# A nanobody against a Cyclobacterium thioesterase

An aspartate sits on a short loop between two strands of the target, a thioesterase from Cyclobacterium. The site also takes in a second acidic loop, neighboring strands and the side of a helix.

Target sequence: MNKNQQRFINYMSRFVTYTWYMLGNLPSVVFWGVRIKKINMDSCQTTIPYNWRTKNPFKSIYFATLCGGAELASGSLCLLHLTGSEKFSMLVVDLNAQFVKKADAEITMQCEDGHLIQQTLSGLAQPGDTSTLKTTIIGHNPNNEIVAKFEVTWSFKRK

Starting nanobody: QVQLVESGGGVVQPGRSLRLSCAASGFTISSYRMGWYRQAPGKQRELVAYIYSLDDISRYADSVKGRFTISRDNSKNTMYLQMNSLKPEDTAVYYCARGRSFYDDYEYWGQGTQVTVSS

The predicted pose of the binder on its target:
């Protein structure tokens, strides 16, 4: 882990710096109260509160907010691994969602694909090289029951 | 004290199978992302497969998909790698590992077990 990656973790793990960054760059997560709970080189967790800003008409969390929280978990872990001396771009190319249980409490989304992301990026040896990677994100309620499963596919390009 | 001990390696002919075991002590394997890695001579260590924390969702490197199966037995605190249809390119030292937690930013590794696939 390099110094820039450590700064990324520190910046995104703190409420004030995260909120400042997201007000300018992704204000929807600020409105919803979606946060990065924890992040390291292996995993990223985001949380989605159940409240007035996130509810749907059926007393559960709006599916778009669930998708946003899941995408943020995967995307933040990808961005962490992209933080270094080489330049990469990343783009979401597919999202698949399976809703298993009613999400009527705080949901924790977790992506644990850090090593797979690192291995994929290390295979991009030359500028112009591209690869795709399907990441998996699992949402749990406070009882550790699965409420949703996501697959977010990223396209990476080495510049 | 966290310890991981691999076993089950050996010399086998192409097309045969081996099952590796990783006995864990000092922690509960179901609470952590657990994985298998391998390092061939002159190459960097690469990911083979892993199981998510809390769930039995597993992921595989493309080179082993459909041939290898990762699993764990929580009652024995032991992780397994079933390696079928072995190829010479699977020759490596295989390591089990416990992934980082949010409270302990260290990866823990076993000593490794040699797998050699040759005719």
């Amino acid at each position: 882990m390099n110094k820039n990656q450590q700064r990324f973790i520190n910046y995104m793990s703190r409420f004030v710096t995260y909120t400042w960054y997201m007000l300018g760059n992704l204000p929807s997560v600020v409105f919803w109260g979606v946060r990065i709970k924890k992040i390291n080189m292996d995993s990223c967790q985001t949380t989605i509160p159940y409240n007035w800003r996130t509810k749907n008409p059926f007393k559960s969390i709006y599916f778009a907010t669930l998708c946003g929280g899941a995408e943020l978990a995967s995307g933040s872990l990808c961005l962490l691994h992209l933080t270094g001396s080489e330049k990469f771009s990343m783009l979401v190319v597919d999202l698949n969602a399976q809703f298993v249980k009613k999400a009527d409490a705080e949901i924790t989304m977790q992506c644990e694909d850090g090593h797979l992301i690192q291995q994929t990026l290390s295979g991009l040896a030359q500028p112009g090289d591209t690869s795709t990677l399907k990441t998996t994100i699992i949402g749990h309620n406070p009882n550790n029951e699965i409420v949703a499963k996501f697959e977010v596919t990223w396209s990476f390009k080495r510049k | 004290q966290v310890q991981l001990v691999e076993s089950g390696g050996g010399v086998v002919q192409p097309g045969r199978s081996l099952r590796l075991s990783c006995a864990a002590s000092g922690f509960t394997i179901s609470s952590y992302r657990m994985g298998w890695y391998r390092q061939a001579p002159g190459k960097q260590r690469e990911l083979v497969a892993y199981i998510y924390s809390l769930d039995d969702i597993s992921r595989y490197a493309d080179s082993v998909k459909g041939r290898f199966t990762i699993s764990r037995d929580n009652s024995k605190n032991t992780m397994y790698l079933q390696m079928n249809s072995l190829k010479p390119e699977d020759t490596a030292v295989y390591y089990c590992a416990r992934g980082r937690s949010f409270y302990d930013d260290y990866e823990y590794w076993g000593q490794g077990t040699q797998v050699t696939v040759s005719s």

Residues are numbered sequentially along each chain, without an antibody numbering scheme. All complexes are computed models, so every binding outcome is a prediction rather than a measurement.

That aspartate, D42, initially forms salt bridges with binder R33 in CDR1 and R100 in CDR3. CDR2 covers target E112 and D113, while framework residues Y37 and L47 meet the target helix at H115 and L116.

## R33I

R33I gives a predicted gain over the start and becomes the current lead. The binder gives up a salt bridge to target D42 but still packs against E112, and binder L54 now rests on target H140. The bridge may be dispensable because binder R100 already supplies one.

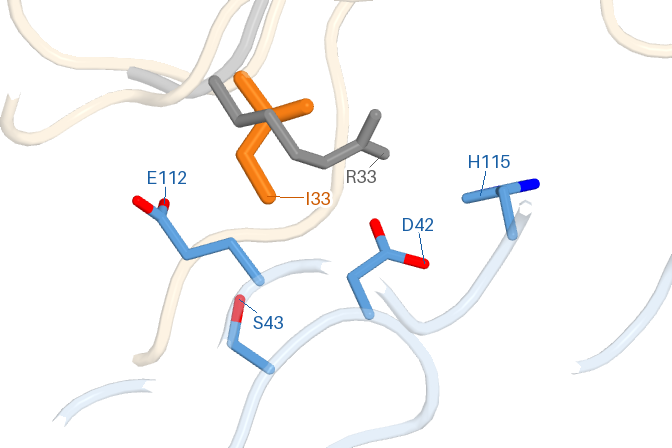
R33I near target D42, S43, E112 and H115, with the old side chain gray, the new one orange and target residues blue. Throughout, dashed lines are the polar contacts of just the one model drawn; a bond that most other predictions lack is treated as absent in the text.

## Y50P/R59Y

Y50P/R59Y is predicted to destabilize the complex severely. In the lead, both CDR2 residues touch target L116 and engage D113, Y50 by a hydrogen bond and R59 by a salt bridge. The design cannot be placed reliably, so its contacts are unknown. Lost partners for D113, or a strand distorted by proline, could be responsible.

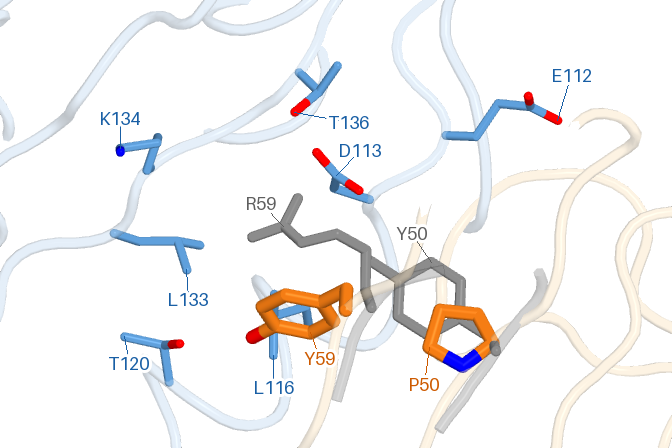
Y50P/R59Y overlaid on the lead's pose, near target E112, D113, L116 and K134.

## I33A/R100K

A large predicted loss follows I33A/R100K. The changes shorten binder I33, which touches target E112, and replace R100, which lies along target N40, M41 and D42. With no trustworthy model of the new interface, the cause remains open.

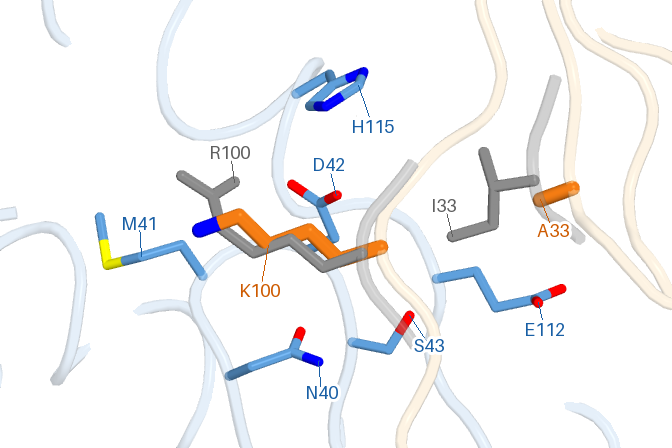
I33A/R100K beside target N40, M41, D42 and E112.

## Y52R/F102H

Y52R/F102H brings a large predicted loss. Binder R52 forms a salt bridge with target D113 where tyrosine made a hydrogen bond. In CDR3, H102 keeps phenylalanine's contacts with target K38 and Q45 but loses I39, N40 and S43. New charge pairs, including binder D105 with target K38, apparently cannot replace what the original rings provide.

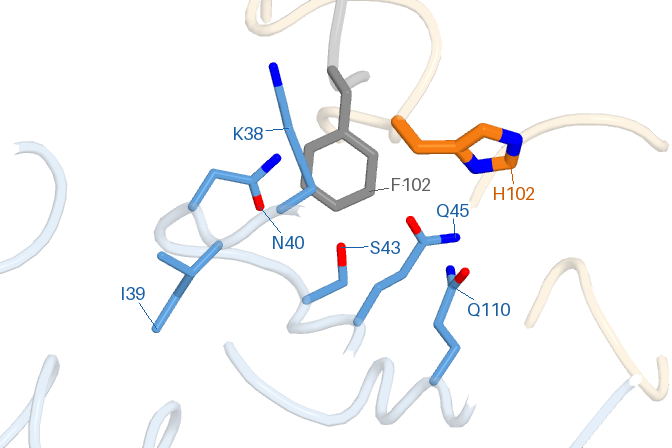
F102H against target K38, I39, N40, S43 and Q45.

## R100L

R100L is predicted to destabilize the complex strongly. Leucine preserves the packing along target N40 to D42 and the backbone hydrogen bond to D42. The salt bridge disappears, as does the hydrogen bond from binder E107 to target H115. Covering this loop without pairing its charge appears insufficient.

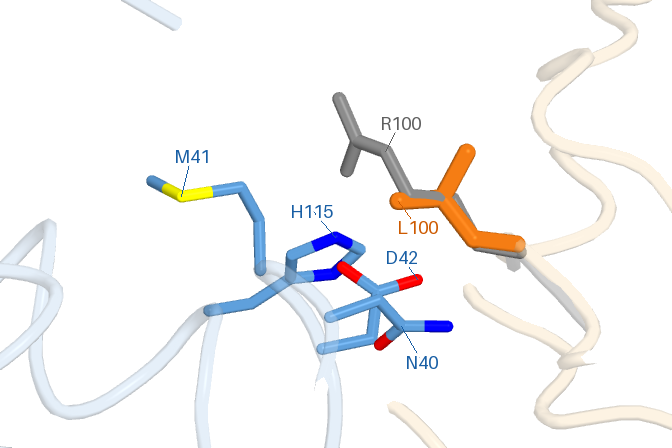
R100L beside target N40, M41, D42 and H115.

## R100K

On its own, R100K yields a predicted loss. Lysine still touches target D42, but loses the salt bridge and the packing against N40 and M41. Positive charge alone seems unable to replace arginine's longer reach and flat guanidinium group. The loss is milder than with I33A/R100K, suggesting that A33 adds a cost there.

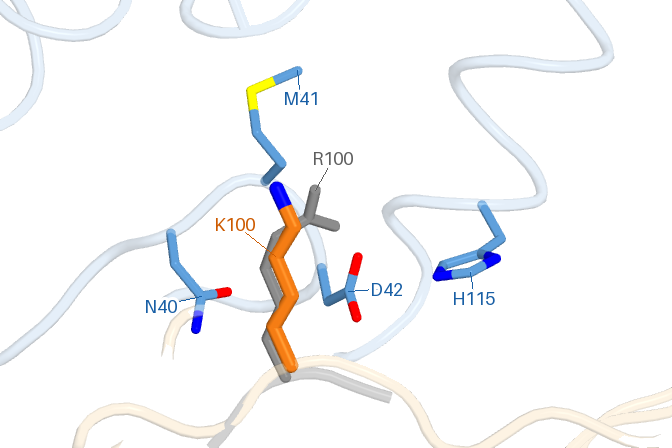
R100K near target N40, M41, D42 and H115.

## D55T/D105Y

D55T/D105Y is predicted to destabilize the complex. Both binder aspartates only graze the target, D55 near I138 and H140 and D105 near N40, and neither replacement holds a steady contact. The cost may be indirect, since binder L54 and R100 lose their packing on target H140 and N40, respectively.

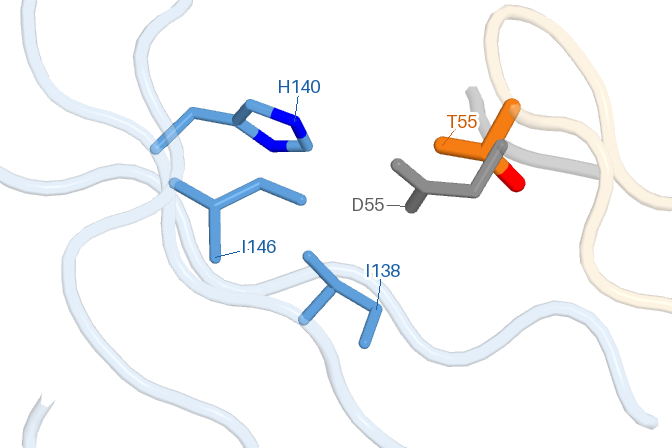
D55T near target I138, H140 and I146.

## R100F

With R100F, the predicted loss is large. An aromatic ring cannot reproduce arginine's salt bridge to target D42. That explanation fits the leucine and lysine results, although this design has no dependable pose to confirm it.

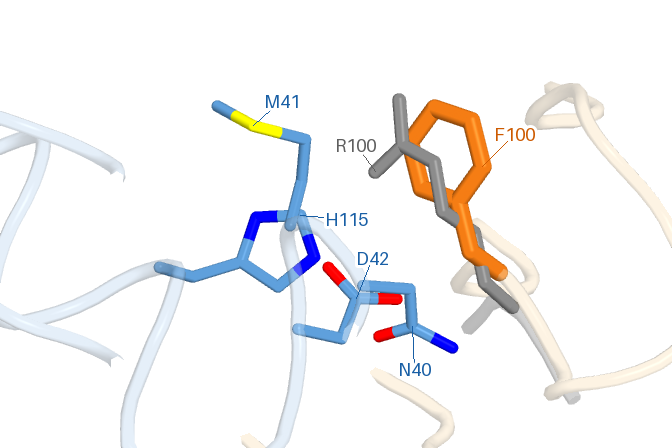
R100F alongside target N40, M41, D42 and H115.

## D55N/D105Q

D55N/D105Q produces a predicted loss. Like the aspartates they replace, the amides stay at the rim, with binder N55 brushing target I138 and H140 and Q105 brushing N40. These faint contacts do not explain the result.

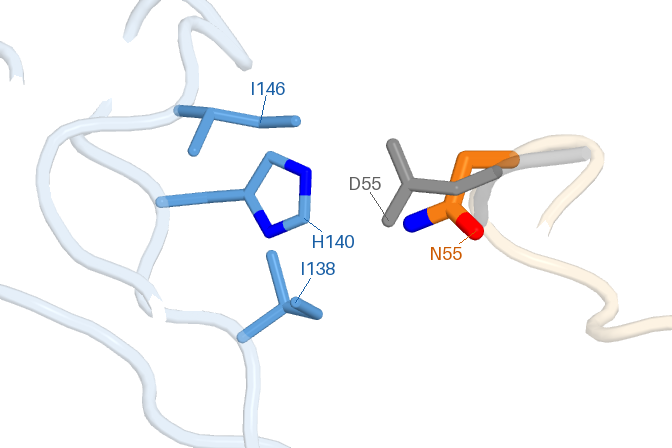
D55N beside target I138, H140 and I146.

## G99L/R100G

G99L/R100G is predicted to destabilize the complex greatly. Binder L99 gains packing on target H115, but G100 surrenders the salt bridge and nearly all contact with the D42 loop. Binder F102 also loses target I39 and N40, suggesting that the disruption spreads along CDR3.

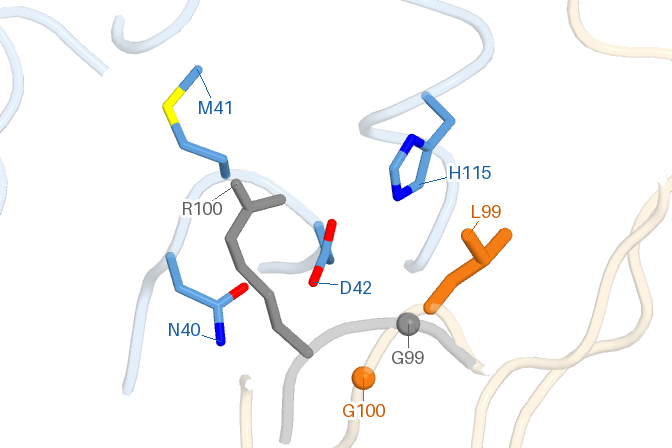
G99L/R100G facing target N40, M41, D42 and H115.

## S53F/R59L

S53F/R59L results in a large predicted loss. In the lead, binder S53 hydrogen-bonds to target E112 and R59 pairs with D113. No reliable pose emerges, but hydrophobic side chains are plausibly poor partners for these neighboring acids.

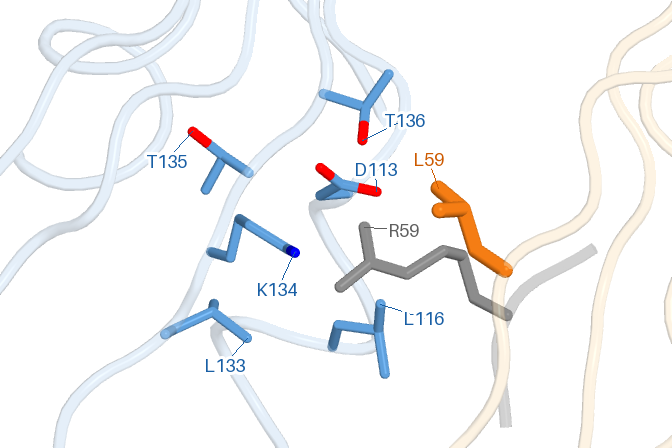
R59L near target D113, L116, K134 and T136.

## R59K/G99R

R59K/G99R is predicted to stabilize the complex, and both changes join I33 in the current lead. Binder K59 keeps the salt bridge to target D113 and the bond to the K134 backbone, trading L116 packing for a hydrogen bond to T136. Where glycine hardly reached the target, R99 packs against D42 and H115 and gives D42 another salt bridge. That pairing is an attractive explanation, but neither change is tested alone.

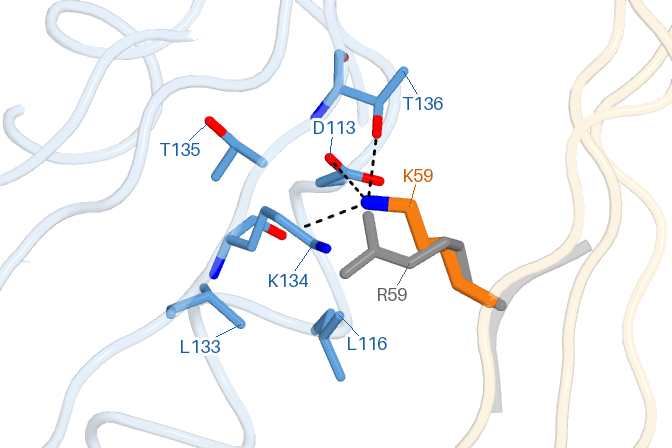
R59K beside target D113, L116, K134 and T136.

## D55A/K59R

Against the new lead, D55A/K59R shows a predicted loss. Binder A55 only skims target I138, where D55 now packs. R59 recovers target L116 but lacks lysine's hydrogen bond to T136, and binder Y52 loses its bond to the T136 backbone. Either change could account for the result.

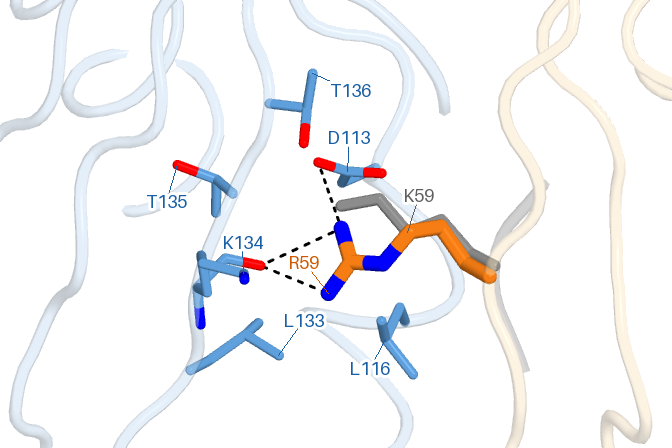
K59R near target D113, L116, K134 and T136.

## Y52F/L54Q/F102D

Y52F/L54Q/F102D is predicted to destabilize the complex sharply. Lacking a hydroxyl, binder F52 loses the hydrogen bonds to target D113 and T136, while Q54 leaves target H140. Binder D102 exchanges broad packing for a salt bridge to target K38. Each could contribute.

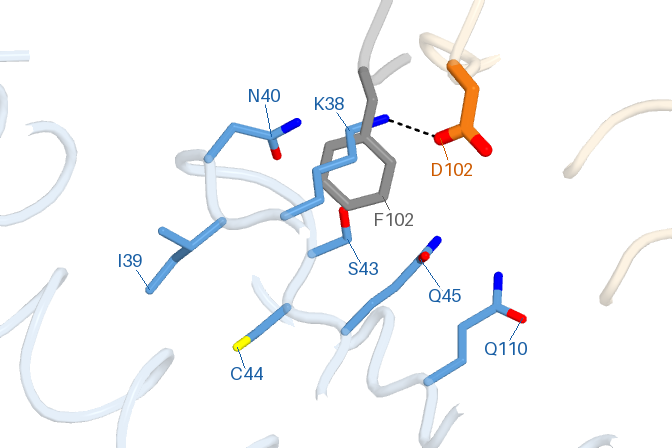
F102D against target K38, I39, N40, S43, C44 and Q45.

## Y50F/S53Y

The outcome of Y50F/S53Y is a large predicted loss. One change removes the binder hydroxyl that bonds to target D113, and the other replaces the small serine at target E112 with a bulky ring. Crowding is plausible, but the modeled placement is too uncertain to show it.

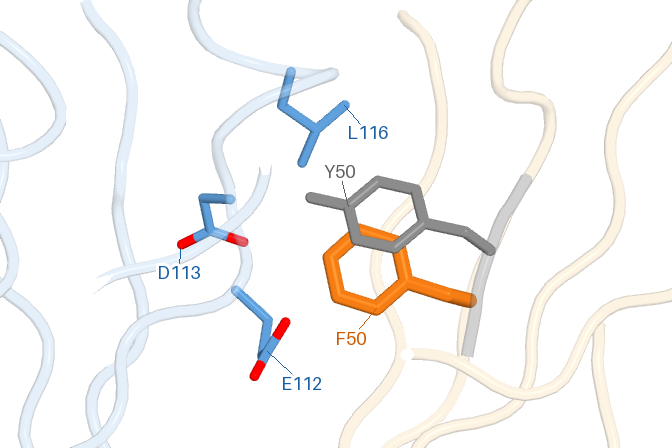
Y50F beside target E112, D113 and L116.

## F102H

F102H alone is predicted to destabilize the complex strongly. Despite a new backbone hydrogen bond to target K38, histidine loses the packing on I39, N40, S43 and C44. This patch seems to prefer a larger, nonpolar ring, consistent with both earlier designs that replace F102.

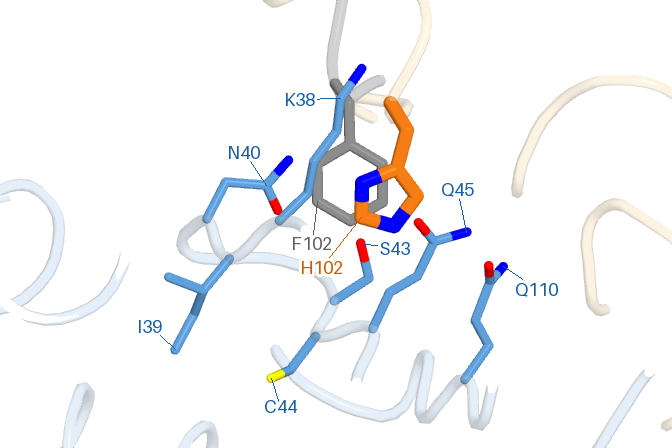
F102H near target K38, I39, N40, S43, C44 and Q45.

## I33G/D55A/K59R

I33G/D55A/K59R gives a predicted gain, and all three changes are kept. Binder G33 nearly withdraws from target E112, while Y50 moves from target D113 and L116 to pack against E112 and hydrogen-bond with it. Binder A55 maintains packing on target I138, and R59 again trades T136 for L116.

Since D55A/K59R alone is a predicted loss, I33G makes the difference in this background, perhaps by leaving room for Y50. Smaller is not always better here, as the earlier design with A33 suggests.

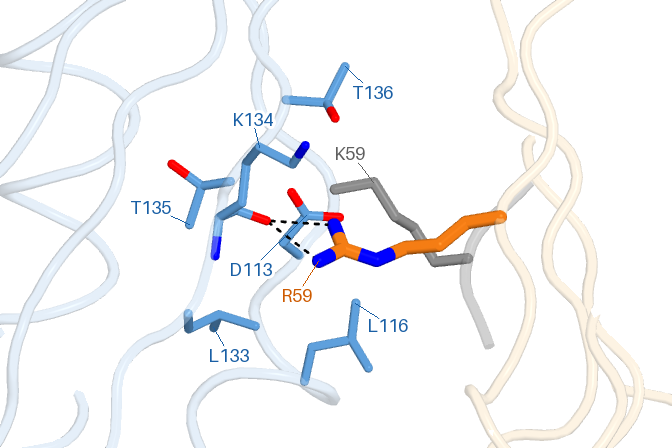
K59R alongside target D113, L116, K134 and T136.

## R33G/D55A/G99R: the resulting design

That last design is the best overall, with a large predicted gain over the start and a confidently modeled interface. Position 59 is arginine again, leaving R33G/D55A/G99R as the net changes.

Final nanobody: QVQLVESGGGVVQPGRSLRLSCAASGFTISSYGMGWYRQAPGKQRELVAYIYSLADISRYADSVKGRFTISRDNSKNTMYLQMNSLKPEDTAVYYCARRRSFYDDYEYWGQGTQVTVSS

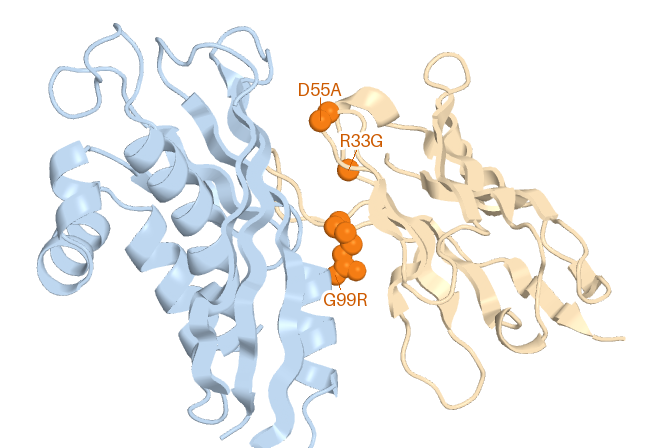
The final complex, with the target pale blue, the binder pale orange and the changes R33G/D55A/G99R as orange spheres.

## What this target wants

The predictions favor arginines around target D42. Binder R100 has the clearest support, since leucine, lysine and phenylalanine each bring a predicted loss, and R99 joins it in the best design. Nearby, they favor phenylalanine at binder position 102, lying across the target strand from S43 to Q45.

At target E112 and D113, the favored designs retain the hydroxyls of binder Y50, Y52 and S53 and a positive residue at 59, although this evidence comes from combined changes. Binder L54, A55 and I57 offer nonpolar surface to target I138, and framework Y37 and L47 cover the helix. Glycine is favored at 33 in the company of A55, R59 and R99.

The predictions argue against replacing R100, making position 102 polar, or putting bulky or hydrophobic substitutes where CDR2 meets the acids. In these models, a new salt bridge does not rescue a design that gives up broad aromatic packing.